Nanobody mutations against a Bacteroidota DUF4440 protein

The nanobody covered a patch of strands, loops and helix on a DUF4440 domain-containing protein from Bacteroidota, where hydrophobic side chains lay beside acidic ones. Nothing was measured in a lab: every structure, and the effect of every mutation, came from computation.

Target sequence: MSSIILNEQKILDIENQLREAMQKSDVGILDQLLHDDLLFVLSDGEVITKEMDLETHRSGNLVLEEITSSIDSVKQIGENVVVTLSSKIKGKMLEQNFEGNFRYLRVWKMFDGQLKVIAGSCVAI

Starting nanobody: QVQLQESGGGLVQPGGSLRLSCAASGTRVVIHLMGWYRQAPGKERELVASINYLGITVYAESVEGRFTISRDNVKNTLYLQMNSLKPEDTAMYYCRDVDTGSWGQGTQVTVSS

Predicted starting complex, target first:
């Protein structure tokens, strides 16, 4: 019997790559980290696709100045890894400062040696 | 071609409520920075509320706690729920897609004493 175990450090590293890509609006890296069939439930309950998420980063009207994240839990379920984390986000929108706290859930799955997000949600906390 | 069409304005008594709608085509309200603006007679157009793709909202101080911006991805529509209306809220209200710079034609809200 064999098992494939993704260590917690690899999950921390990939989550950090995602956070940095979001903060920099790095669409190239986001395209690599997000699965094409991704569905994401936003804090207000709306569902977006990968294409929709990438377009919001291309627009440039939102500036994410600071994203501070802490992993709450990591669970491997077969080829999937379920991550929950808490993030504090600060930035500017229409020249007005905003900040918020969010709990995220993300599901990562391995595809040809690459971890990709296949589903997620966030809620305001 | 982005088109934004507001509706839901009207005459209301102080303390009343209205819900404005902004039907969009040629753009996706869920993935753009969207906003409601208003312009009272003799004043500059001002931001009332906005919402971005993360669901983060900001409100003008004068309306915070009374107004709620929201959207519906299926209907591609932006909303503004306005509660506890005051005469000072009387204005032409405009929907805006900030990312494209597009404006709607506006809908009049009049709060009469």
């Amino acid at each position: 019997m064999s098992s494939i175990i993704l260590n917690e450090q690899k999950i921390l590293d990939i989550e950090n790559q995602l956070r940095e890509a979001m903060q920099k609006s790095d669409v190239g890296i986001l395209d690599q980290l997000l699965h094409d069939d991704l569905l994401f439930v936003l804090s207000d309950g709306e569902v977006i696709t990968k294409e929709m998420d990438l377009e919001t980063h291309r627009s440039g009207n939102l500036v994410l100045e600071e994203i501070t994240s802490s992993i709450d839990s990591v669970k491997q379920i077969g080829e999937n890894v379920v991550v929950t984390l808490s993030s504090k986000i600060k930035g500017k929108m229409l020249e007005q400062n905003f900040e918020g706290n969010f709990r995220y859930l993300r599901v990562w799955k391995m595809f040809d040696g690459q971890l990709k997000v296949i589903a997620g949600s966030c809620v305001a906390i | 071609q982005v088109q934004l069409q507001e509706s839901g304005g009207g005459l209301v008594q102080p303390g009343g409520s209205l819900r404005l709608s902004c039907a969009a085509s040629g753009t996706r309200v869920v993935i753009h920075l969207m906003g409601w603006y208003r312009q009272a007679p003799g004043k500059e157009r001002e931001l009332v509320a906005s919402i971005n793709y993360l669901g983060i909202t900001v409100y003008a101080e004068s309306v915070e706690g009374r107004f709620t911006i929201s959207r519906d991805n299926v209907k591609n529509t932006l909303y503004l729920q306005m509660n506890s209306l005051k005469p000072e809220d009387t204005a032409m209200y405009y929907c805006r897609d900030v990312d494209t710079g597009s404006w709607g034609q506006g809908t009049q809200v009049t709060v009469s004493s």

Residues are numbered sequentially along each chain, not by an antibody scheme. Every mutation was in the binder, and each candidate was made from and compared with the best design so far.

1. The first candidate combined I31L in CDR1 with L54Y in CDR2. I31 had rested against target M52 and E55, while L54 only grazed target L42, S43, L62 and L64. The pair was predicted to bind much more tightly, and both mutations were kept. In a shifted pose, L31 met target E46 and M52, and Y54 lay against target L42, I48 and L62 and hydrogen-bonded to D53. A ring with a polar tip plausibly suited this mixed surface, though neither mutation was tested alone.

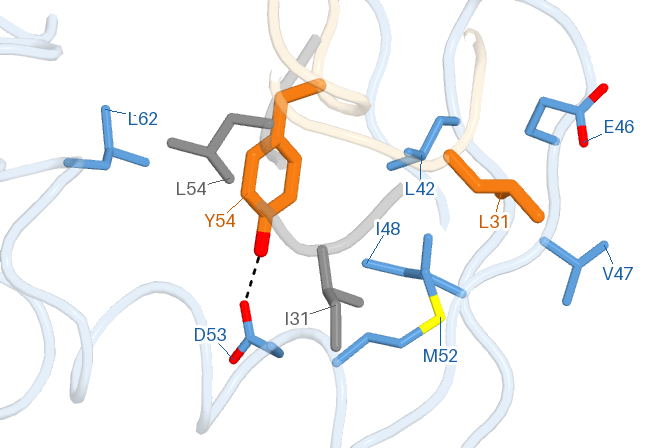
I31L and L54Y near target L42, E46, I48, M52, D53 and L62, with old side chains gray, new ones orange and target residues blue. In every panel, a dashed line is a polar contact in that particular model; some don't hold up in repeat predictions, and the text doesn't count them.

2. S50T added a methyl group to a CDR2 serine that lightly brushed target M93 and L94. It was predicted to destabilize the complex greatly. T50 hydrogen-bonded to target Q96, but the binder moved, separating its L33 from target N61 and its L47 from target L94. There may have been little room for a branched side chain.

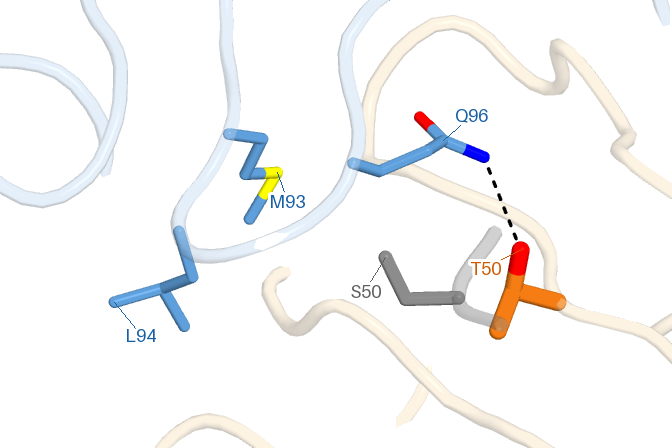
S50T with target M93, L94 and Q96.

3. L31W put a large ring in place of the leucine touching target E46 and M52. Predicted binding was much weaker. W31 retained M52 but lost E46, suggesting that the indole fitted this spot less well.

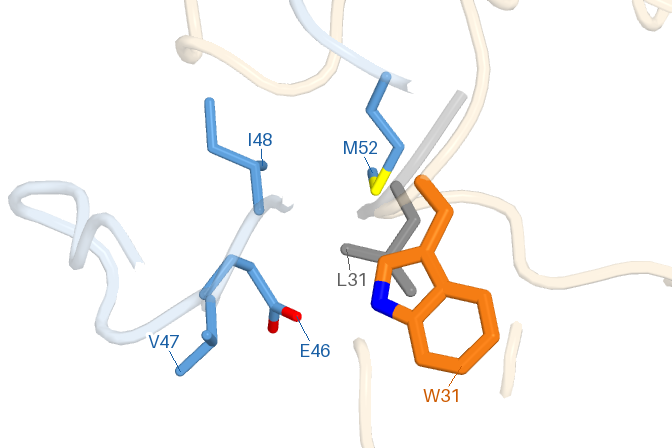
L31W beside target E46, V47, I48 and M52.

4. V30N in CDR1 came with V58L in CDR2. V30 had contacted target E46, and V58 target M93, Q96 and F98. This candidate was predicted to bind far more weakly. It could not be placed reliably on the target, so no contacts could explain the loss or assign it to either mutation.

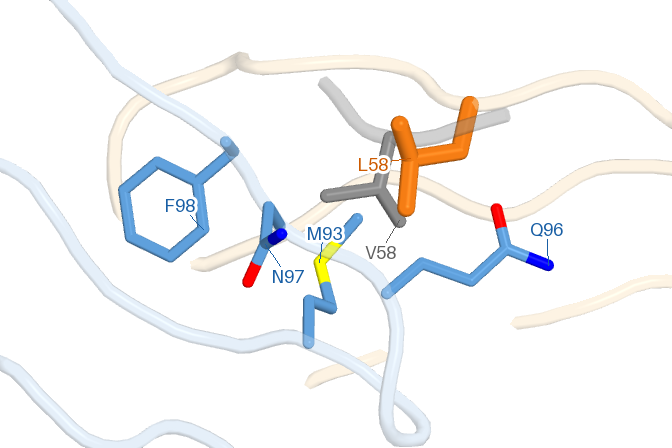
V58L with target M93, Q96, N97 and F98.

5. V58L was next paired with V98L in CDR3, lengthening the valine against target M93, Q96 and F98 and the one against target L94. Together they were predicted to destabilize the complex. The pose moved, L58 held only Q96, and L98 scarcely reached L94. The longer side chains may have pushed the binder off this hydrophobic patch.

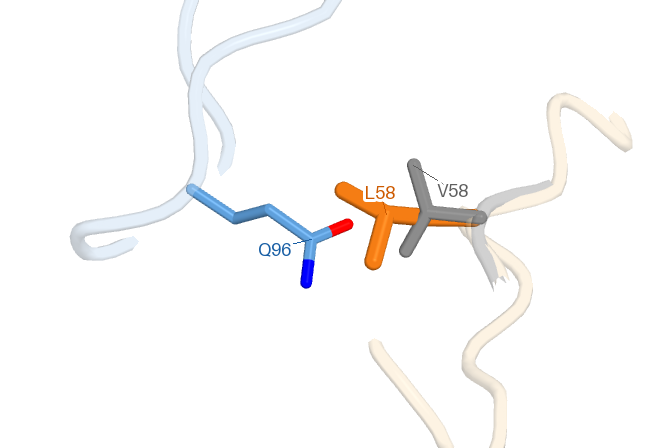
V58L near target Q96, with the old binder laid onto the new pose.

6. L31V shortened the side chain against target E46 and M52, while Y54F removed the hydroxyl from the ring that touched target L42, I48 and L62 and bonded to D53. The prediction was for much weaker binding. In an altered pose, V31 lost E46, and F54 lay against target L62, L64 and I89. The hydroxyl may have helped position the ring, but the shorter residue 31 could also have been responsible.

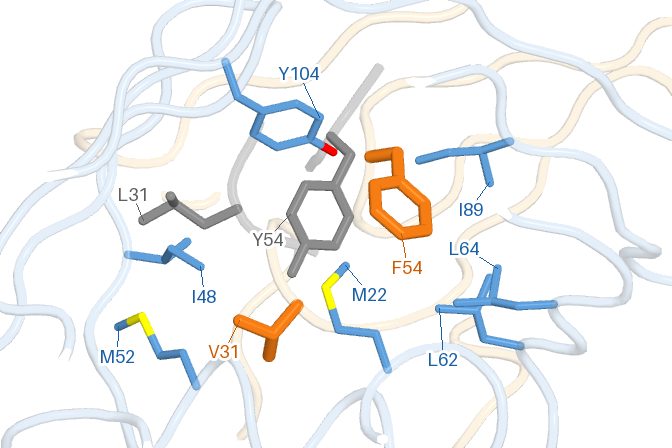
L31V and Y54F among target M22, I48, M52, L62, L64, I89 and Y104.

7. L33I in CDR1 was combined with N52Y in CDR2. L33 had spanned target N61, M93 and L94, and N52 had touched target M93. The complex was predicted to be far less stable. I33 lost N61, Y52 hydrogen-bonded to target Q96, and the displaced binder's Y53 left target L42 and I48. Either the new branching or the new bulk could have caused the move.

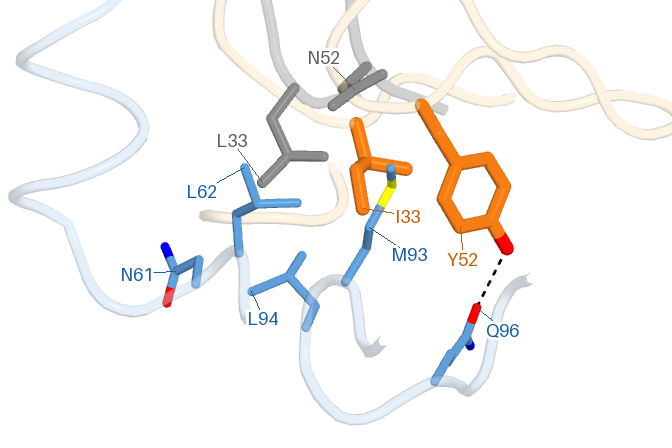
L33I and N52Y with target N61, L62, M93, L94 and Q96.

8. Y53G removed a CDR2 side chain that lay against target L42, I48 and M52 and hydrogen-bonded to target T56 and the M52 backbone. It was predicted to bind much more weakly. G53 made only faint contact with L42, probably leaving hydrophobic surface uncovered and the loop more flexible.

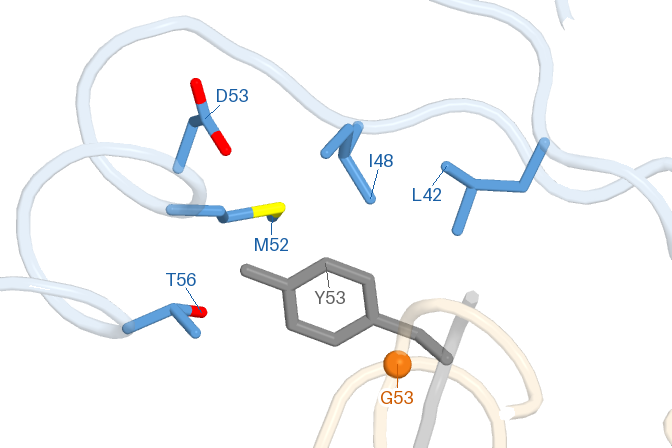
Y53G near target L42, I48, M52, D53 and T56.

9. Y53M replaced the same tyrosine, with its hydrophobic contacts and hydrogen bonds, by a flexible nonpolar chain. The mutation was predicted to stabilize the complex and was carried forward. M53 still covered target L42, I48 and M52, without the hydrogen bonds. Set beside the glycine result, this suggested that hydrophobic filling was what mattered here.

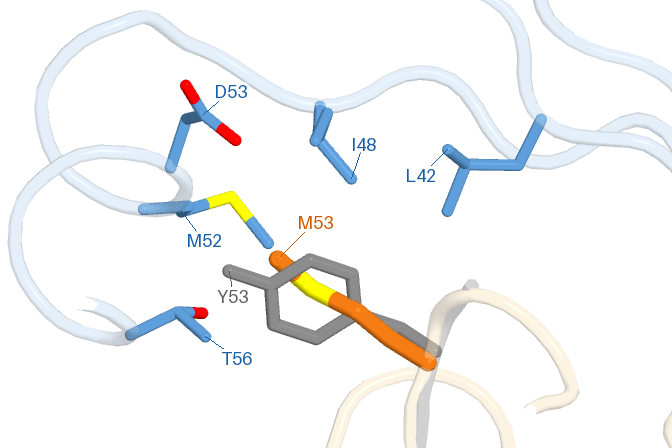
Y53M near target L42, I48, M52, D53 and T56.

10. I56Y enlarged a CDR2 residue seated against target L62, M93 and F98. Weaker binding was predicted. Y56 kept those partners and reached target F102, but binder M53 lost target M52 and binder Y54 lost target I48. The ring may have gained its contact at its neighbours' expense.

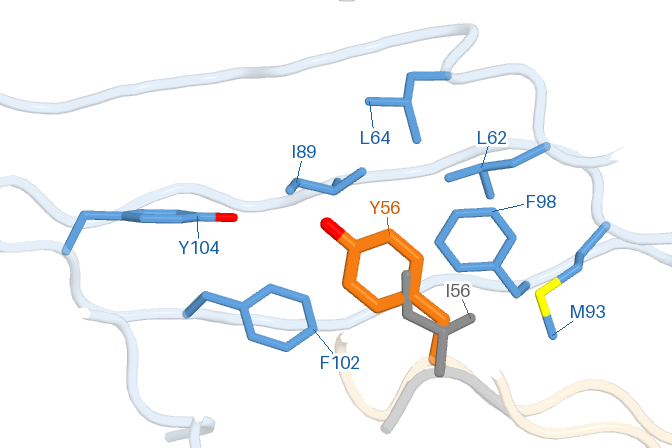
I56Y among target L62, L64, I89, M93, F98, F102 and Y104.

11. T57V swapped a hydroxyl for a methyl on a CDR2 residue at the fringe of target M93 and F98. Predicted binding was essentially unchanged, and threonine stayed. V57 was just as peripheral, which probably explained the indifference.

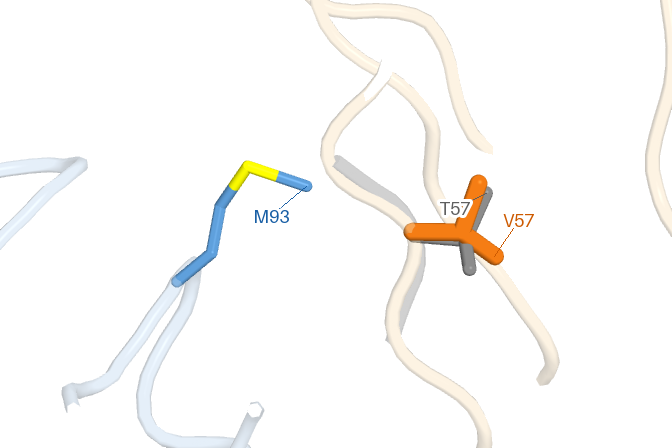
T57V near target M93.

12. V30S and T57I changed the valine against target E46 and that same fringe threonine. This candidate was predicted to bind more tightly, and both mutations were adopted. S30 hydrogen-bonded to E46, and binder N73 switched its hydrogen bond from target E46 to D44. I57 remained marginal. A hydroxyl donating to a carboxylate was the likelier explanation, although V30S was not tested alone.

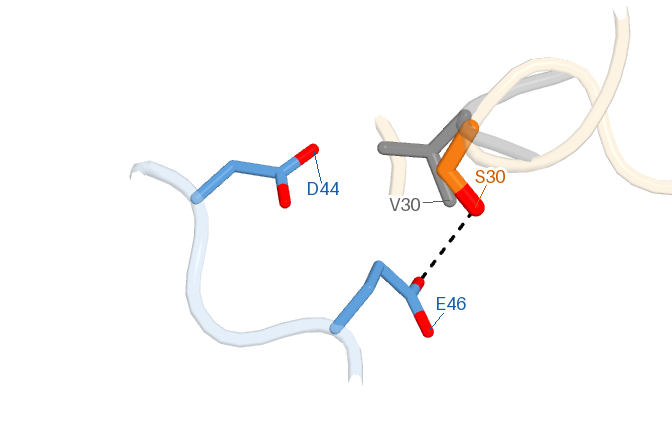
V30S beside target D44 and E46.

13. Y59Q replaced a CDR2 tyrosine that only skimmed target Q96. It made no appreciable difference to the predicted stability of the complex and was not kept. Q59 was similarly remote, so the position seemed to contribute little.

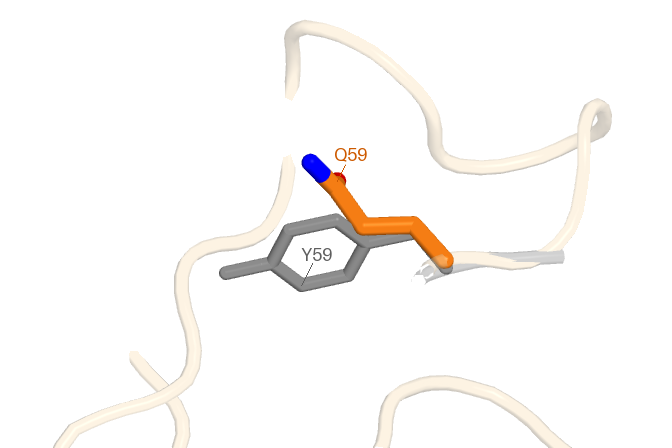
Y59Q, with no target residue close enough to be drawn.

14. S30D put a carboxylate in place of the serine bonded to target E46. This was predicted to destabilize the complex. D30 still touched E46, but the hydrogen bond was gone and the negative charges probably repelled each other.

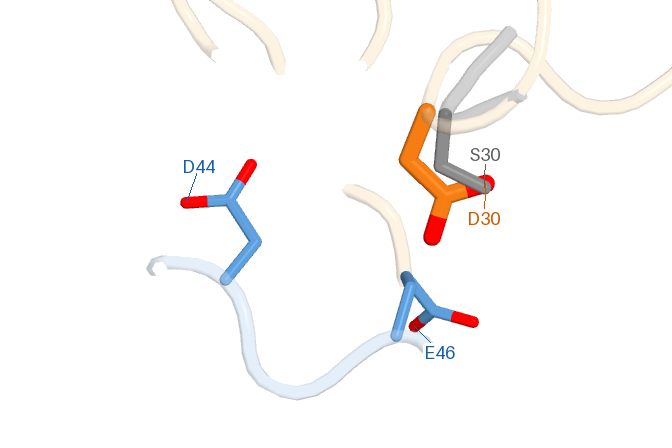
S30D beside target D44 and E46.

15. L31F and S50R enlarged both the leucine against target E46 and M52 and the serine at the edge of target M93 and L94. The candidate was predicted to bind far more weakly. R50 formed a salt bridge with target E95 and a hydrogen bond to the M93 backbone, yet F31 lost E46, and binder L47, M53 and I56 lost target L94, L42 and M93 respectively. The new polar bonds apparently could not offset the disturbed packing.

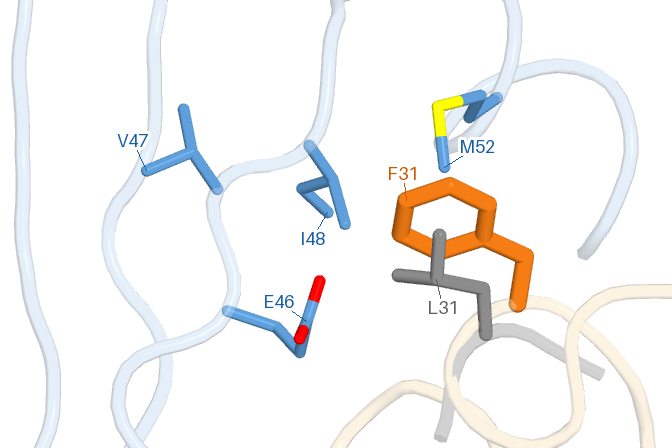
L31F beside target E46, V47, I48 and M52.

16. L31I and L33M made conservative exchanges at the leucines touching target E46 and M52, and target N61, M93 and L94. Predicted binding stayed about level, and the leucines were retained. I31 and M33 kept the same partners, suggesting that both sites accepted nonpolar chains of similar size.

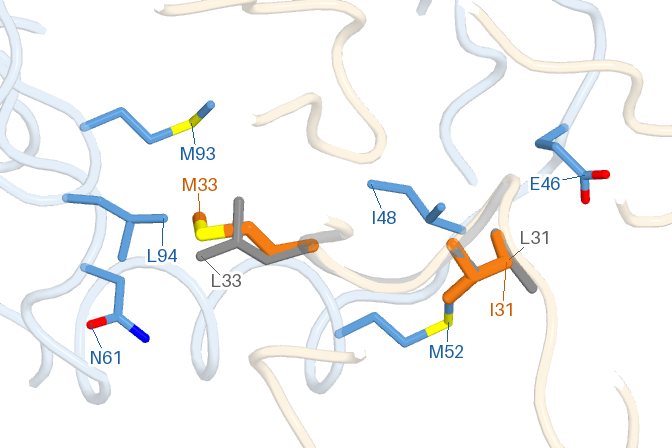
L31I and L33M with target E46, I48, M52, N61, M93 and L94.

17. L33F was paired with S50R, altering the leucine across target N61, M93 and L94 and the serine that grazed the latter two. A large loss of stability was predicted for the complex. No trustworthy binding pose emerged, so crowding by two bulky residues around the same target residues remained only a guess.

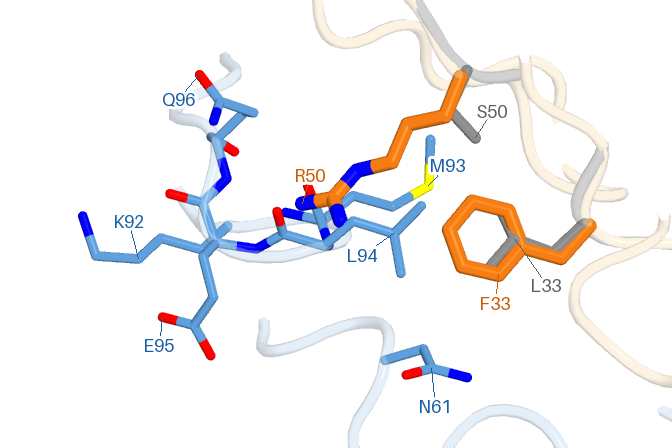
L33F and S50R laid onto the earlier design's pose, near target N61 and K92 through Q96.

18. N52Y, this time alone, replaced the asparagine against target M93. It was predicted to bind more weakly. Y52 reached target T56, N61, L62 and M93 and hydrogen-bonded to N61, while binder Y54 lost target T56 and binder I56 lost target F102. The ring may have displaced better-fitting neighbours.

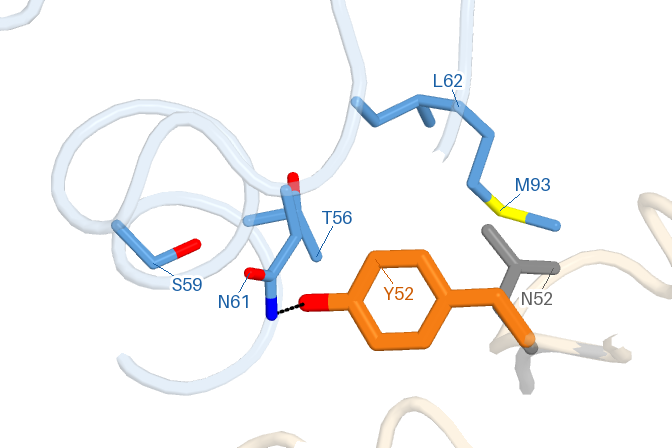
N52Y with target T56, S59, N61, L62 and M93.

The best design overall was candidate 12, carrying V30S, I31L, Y53M, L54Y and T57I. It was predicted to bind much more tightly than the starting nanobody, with a confidently modelled interface.

Final nanobody: QVQLQESGGGLVQPGGSLRLSCAASGTRVSLHLMGWYRQAPGKERELVASINMYGIIVYAESVEGRFTISRDNVKNTLYLQMNSLKPEDTAMYYCRDVDTGSWGQGTQVTVSS

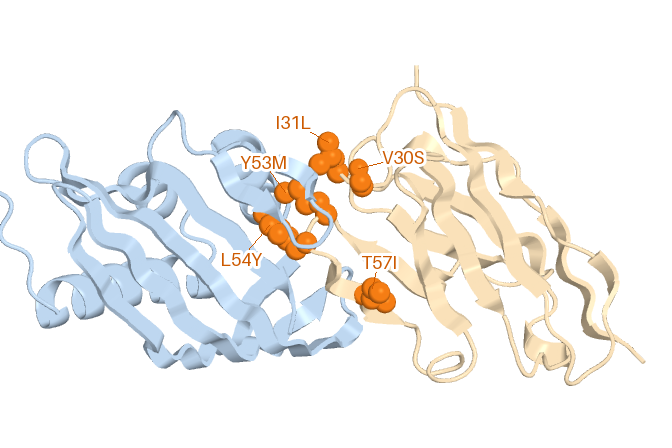
The final complex, with the target pale blue, the binder pale orange and side chains that differ from the start as orange spheres.

The predictions favored hydrophobic coverage led by CDR2. Binder methionine 53 suited target L42 and I48, and tyrosine 54 covered the same residues and L62 while bonding to target D53. Binder I56 and V58 fitted the patch around target M93 and F98, and binder L33, L47 and V98 surrounded target L94. Medium-sized nonpolar chains suited positions 31 and 33.

At the acidic edge, the predictions favored a neutral hydrogen-bond donor at binder position 30 facing target E46, with framework R71 and N73 engaging target D44. Binder positions 57 and 59 appeared tolerant. The predictions disfavored a negative charge at 30, glycine at 53, and aromatic rings at 31, 52 or 56. Every candidate that enlarged S50 or V58 also fared worse, though mostly alongside other mutations. Added contacts were generally not favored when they came at the cost of the existing hydrophobic fit.